# A minibinder against a DUF2185 domain-containing protein

The starting design was an 89-residue minibinder that laid its β-strands and their connecting loops against a DUF2185 domain-containing protein from Sphingosinicellaceae.

Target: MTVDVGDFCLVDQCILTDGVKVGFLYREPPEPGEPHGDSGWSIRGEAGDATDAEIDARAIAYVPLAAVLAVDDSWRHLVDSSPGSAFARSPRTWKFEAVDPDAE

Starting binder: MSREELLRRFEEAERRGWRIEGVRVRSERSVEVVLRSPRGNEYILRFRRLPNPKNRRARWHLVRTEKGEPPSPEIARAAVEKALKRLNQ

At one end, binder R29, R46, R48 and R64 faced acidic target loops bearing E28, E34 and D38. In the middle, binder L50 and V63 rested against target I60. Further along, the binder's turn around P53 met target F24, R44 and the helix carrying D52, I55 and D56.

All structures and outcomes here come from computation, and no affinity was measured. Each trial made one substitution in the reference, the best binder up to that point.

## N52Y

N52Y made the modelled interaction much weaker. The asparagine, on the binder's third strand, had touched target I55 and hydrogen-bonded to D56. Tyrosine gave up that bond, reaching target F24, R44 and the backbone of G45 and A47. Meanwhile binder P53 lost target R44 and I55, and binder P51 lost F24, suggesting that the ring displaced its neighbours.

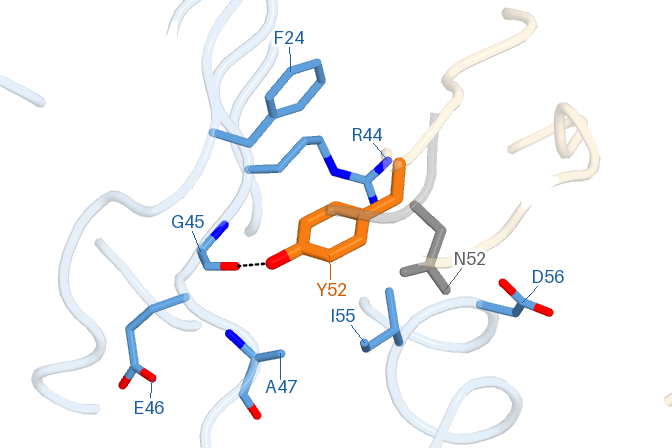
N52Y near target F24, R44, A47, I55 and D56, with the old side chain gray, the new one orange and target residues blue. The close-ups each come from a single predicted structure, whose polar contacts are dashed; some don't hold up in repeat predictions, and the text doesn't count them.

## K54R

Predicted affinity was essentially unchanged by K54R. In this binder loop, arginine kept the lysine's contacts with target A47 and the A50 backbone. It gave up target I55 for a salt bridge to D52 and a hydrogen bond to the G48 backbone, apparently an even trade. Lysine stayed.

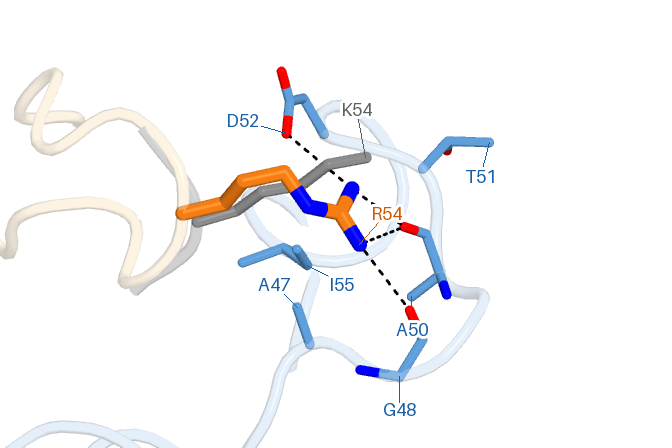
K54R with target A47, G48, A50, D52 and I55.

## R29Y

With R29Y, predicted affinity fell sharply. Tyrosine still lay against target E28 but could not reproduce this loop arginine's salt bridge. The links from binder S27 to target E31 and binder R48 to target D38 also disappeared, so the cost may have come from disturbing the surrounding network.

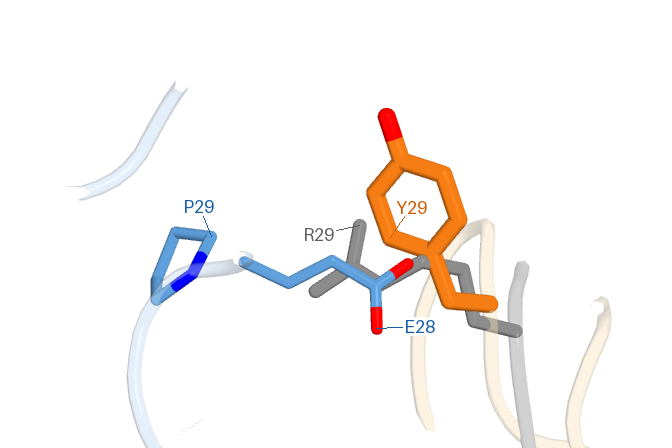
R29Y beside target E28 and P29.

## N55P

N55P weakened the modelled interaction. The loop asparagine had hydrogen-bonded to target D52, whereas proline made no lasting contact. Neighbouring binder K54 also let go of target I55 and the A50 backbone. Proline restricts the backbone and cannot donate a hydrogen bond, and either property could have unsettled the turn.

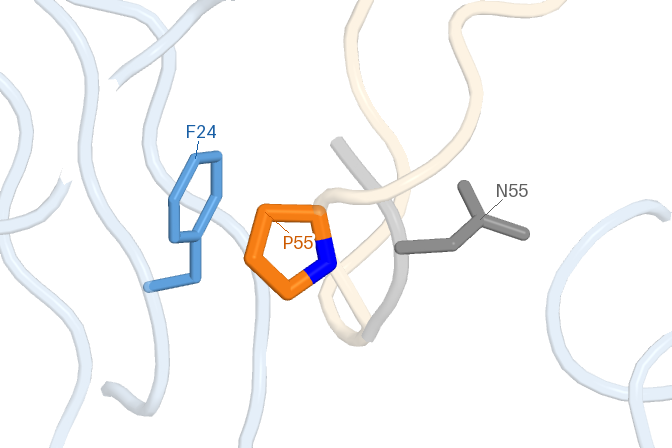
N55P near target F24, with the old binder superimposed on the new pose.

## P73N

Predicted affinity rose with P73N. The proline, in the binder's second helix, had made no persistent target contact, but asparagine hydrogen-bonded to the backbone of target A57. Binder N52, K54 and N55 also added contacts with target D52. A polar anchor here may have helped seat the binder along the target helix. P73N became the reference.

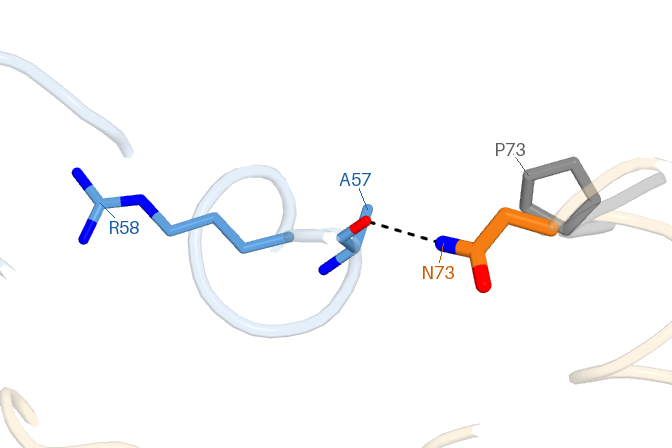
P73N beside target A57 and R58.

## H61N

The modelled interaction got weaker with H61N. On the binder's fourth strand, histidine had lain against target D56 and I60 and hydrogen-bonded to the R58 backbone. Asparagine only grazed these residues, probably lacking the reach and flat surface of the ring. Histidine was retained.

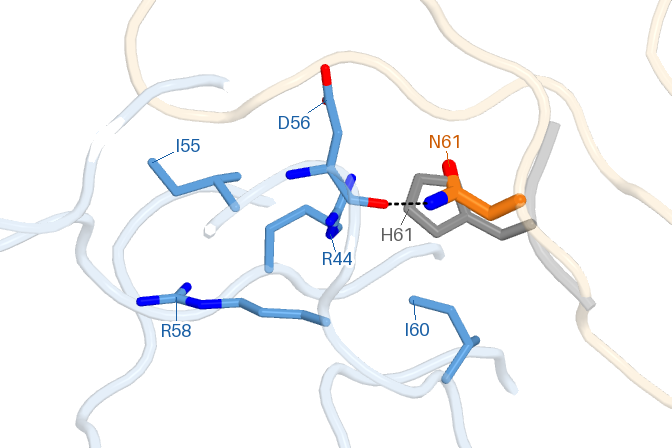
H61N among target R44, D56, R58 and I60.

## R29L

R29L brought a large fall in predicted affinity. In this reference, arginine formed salt bridges with target E28 and E31 and a hydrogen bond to the target's P29 backbone. Leucine kept only nonpolar contact with E28. As with tyrosine, binder R48 lost target D38, again suggesting that the damage spread beyond the substituted residue.

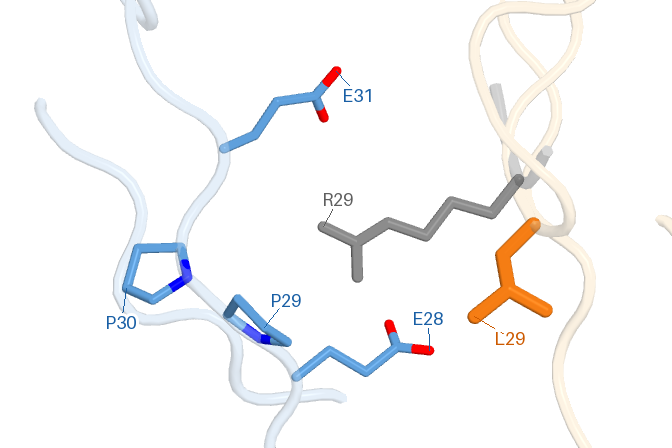
R29L with target E28, P29 and E31.

## R64Y

R64Y strengthened the modelled interaction. The fourth-strand arginine had formed a salt bridge with target E34 and touched P35 and Y62. Tyrosine hydrogen-bonded to E34 instead and lay against all of these residues. An aromatic ring plausibly suited the proline and tyrosine surface better, while its hydroxyl could still serve as a polar partner. The reference became R64Y/P73N.

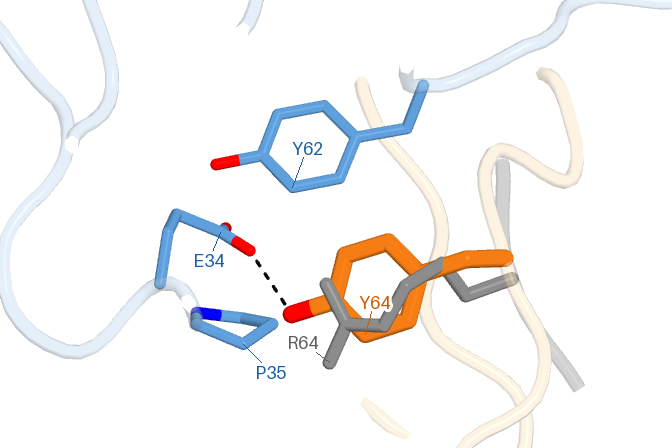
R64Y against target E34, P35 and Y62.

## R48K

Although it preserved the charge, R48K lowered predicted affinity greatly. The third-strand arginine had touched target L10 and E31 and formed a salt bridge with D38. Lysine kept L10 but paired with target E28, while binder R29 lost contacts with target E28, P29 and E31. The reach and shape of the guanidinium group seemed to matter more than charge alone.

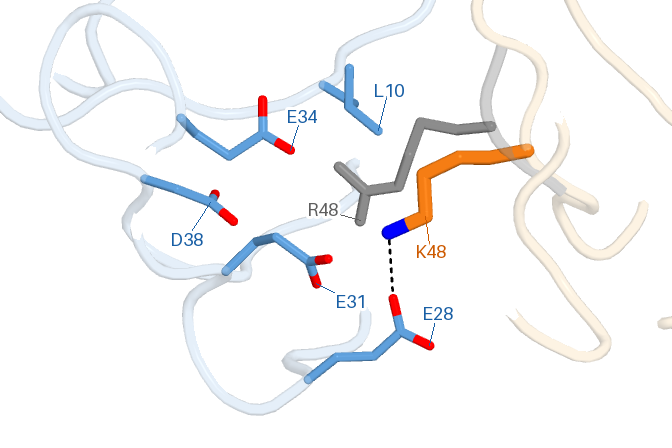
R48K among target L10, E28, E31, E34 and D38.

## P51K

The modelled interaction got stronger with P51K. Lysine preserved the third-strand proline's contact with target Y26 and its backbone hydrogen bond to target R44. It added a backbone bond to Y26, as the amide hydrogen missing from proline would allow. Its side chain touched target P101 and formed salt bridges with E28 and D102. Both backbone and charge may have contributed, and P51K/R64Y/P73N became the reference.

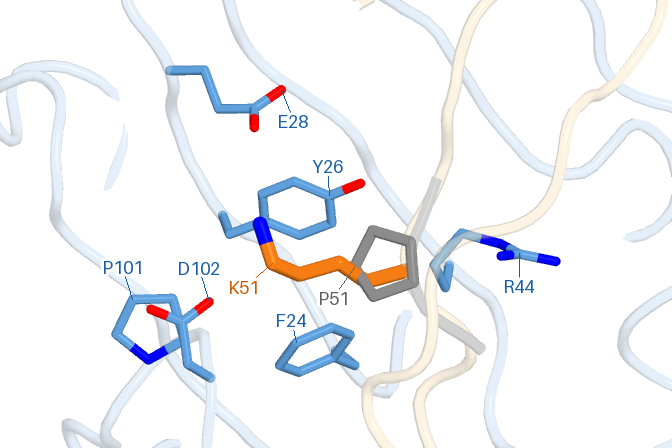
P51K with target Y26, E28, R44, P101 and D102.

## R29E

R29E left predicted affinity about where it was. Glutamate lost the arginine's salt bridges and placed a negative charge near target E28, and binder R26 lost its bonds to target P32 and E34. The contacts did not explain this tolerance. One possibility was that binder K51, now pairing with E28, had made position 29 less important. Arginine stayed.

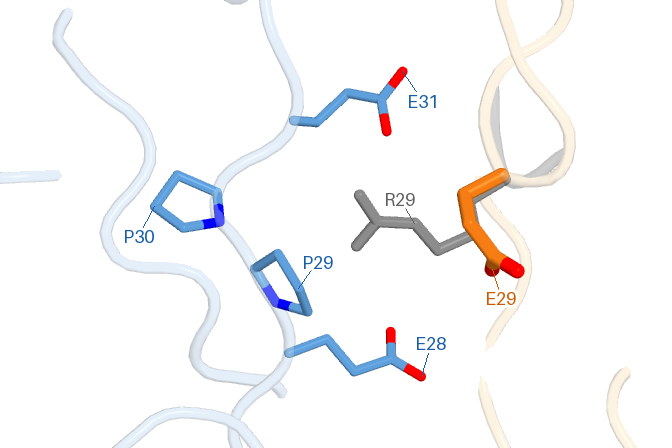
R29E near target E28, P29 and E31.

## L62I

Predicted affinity dropped steeply with L62I. Both side chains, on the binder's fourth strand, only brushed target I60, so direct contact could not account for it. The binder moved on the target, and its R48 lost the salt bridge to target E34. Isoleucine branches closer to the backbone and may have altered the binder's own packing.

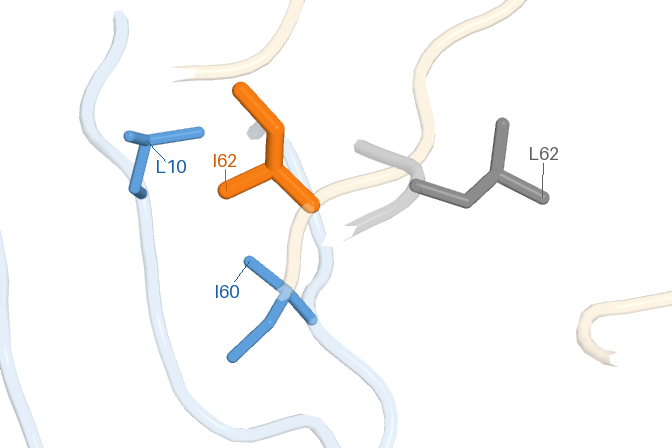
L62I near target L10 and I60.

## R29K

R29K made no appreciable difference to the modelled interaction. Lysine kept the salt bridge to target E28 and the hydrogen bond to the target's P29 backbone, giving up only E31. That small loss fitted a position that seemed undemanding in this reference, which was left as it was.

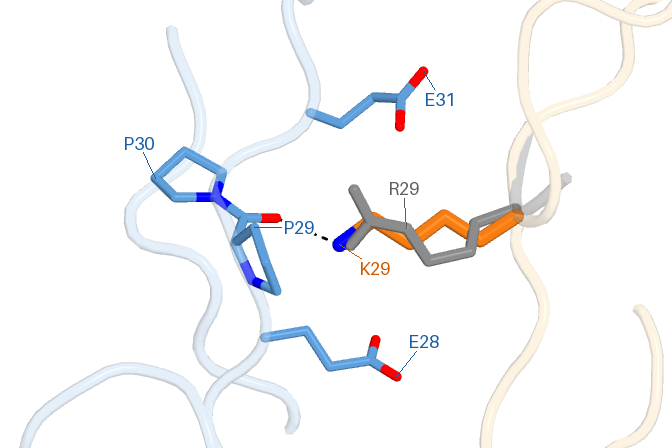
R29K beside target E28, P29 and E31.

## R48S

R48S left the modelled interaction far weaker. Arginine by now bridged target E34 and D38 as well as touching L10 and E31, whereas serine touched only target Y26. The binder settled differently, and its R26 lost backbone partners at target P32 and G33. Together with the lysine result, this suggested that R48 held the acidic end of the interface together.

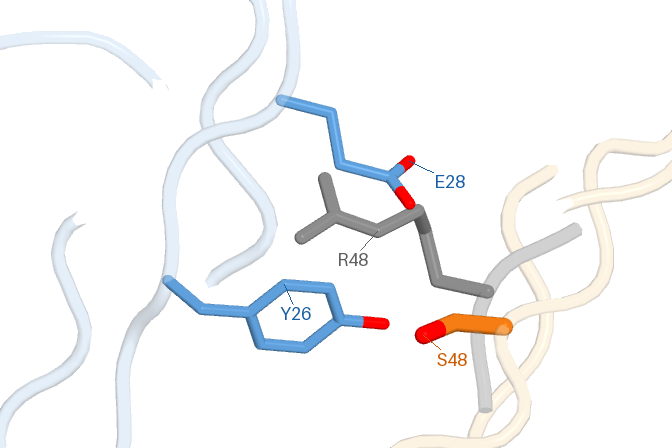
R48S near target Y26 and E28, with the old binder superimposed on the new pose.

## R29V

Predicted affinity held roughly steady with R29V, although valine lost the arginine's polar bonds and made only glancing contact with target E28 and E31. Those bonds thus appeared dispensable here. Tyrosine and leucine had been tested in earlier references, so their cost could have reflected either their larger hydrophobic side chains or the different background. Valine was not adopted.

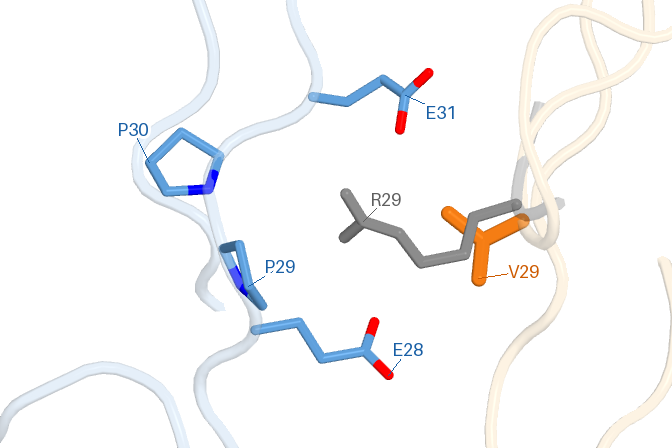
R29V near target E28, P29 and E31.

## N52S

With N52S, the modelled interaction was about as strong as before. Serine dropped the asparagine's hydrogen bonds to target D56 and the D52 backbone, and only skimmed F24, R44 and I55. Binder R57 gained a salt bridge to target E104, perhaps compensating. This suggested that the earlier tyrosine had suffered from bulk more than from a missing bond. Asparagine remained.

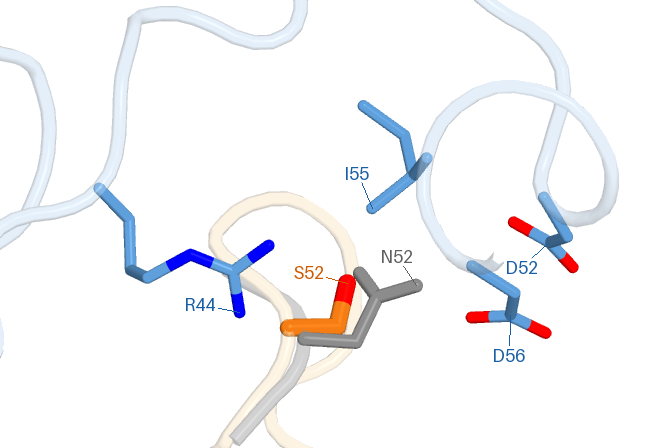
N52S among target R44, D52, I55 and D56.

## The final design

The best design was P51K/R64Y/P73N, with a confidently modelled interface and far higher predicted affinity than the starting binder.

Final binder: MSREELLRRFEEAERRGWRIEGVRVRSERSVEVVLRSPRGNEYILRFRRLKNPKNRRARWHLVYTEKGEPPSNEIARAAVEKALKRLNQ

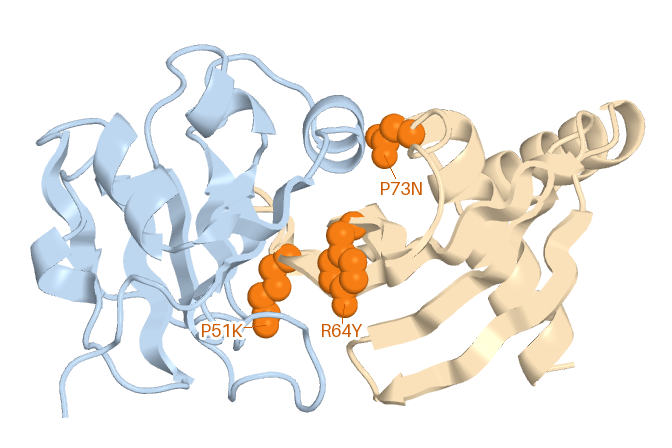
The final complex, with the target pale blue, the binder pale orange and the substituted side chains as orange spheres.

## What this target wants from a binder

At the target's acidic loops, the predictions favored arginine specifically at binder position 48, reaching target E34 and D38. They also favored tyrosine at 64, offering a ring to target P35 and Y62 and a hydrogen bond to E34. At 51 they preferred lysine, whose backbone could bond to target Y26 while its charge met E28 and D102.

Along the target helix, they favored histidine at binder 61 against target D56 and I60, asparagine at 55 facing D52, and asparagine at 73 bonding to the A57 backbone. Binder 52 accepted either small polar residue, and 54 either lysine or arginine. Binder L50, P53 and V63 supplied nonpolar contacts but were never varied.

The predictions argued against a bulky ring at binder 52, proline at 55, shorter side chains at 48 and 61, and isoleucine for L62, despite its slight contact with the target. Position 29 tolerated positive, negative and small nonpolar residues in the final background, but tyrosine and leucine were costly where tested and would be best avoided.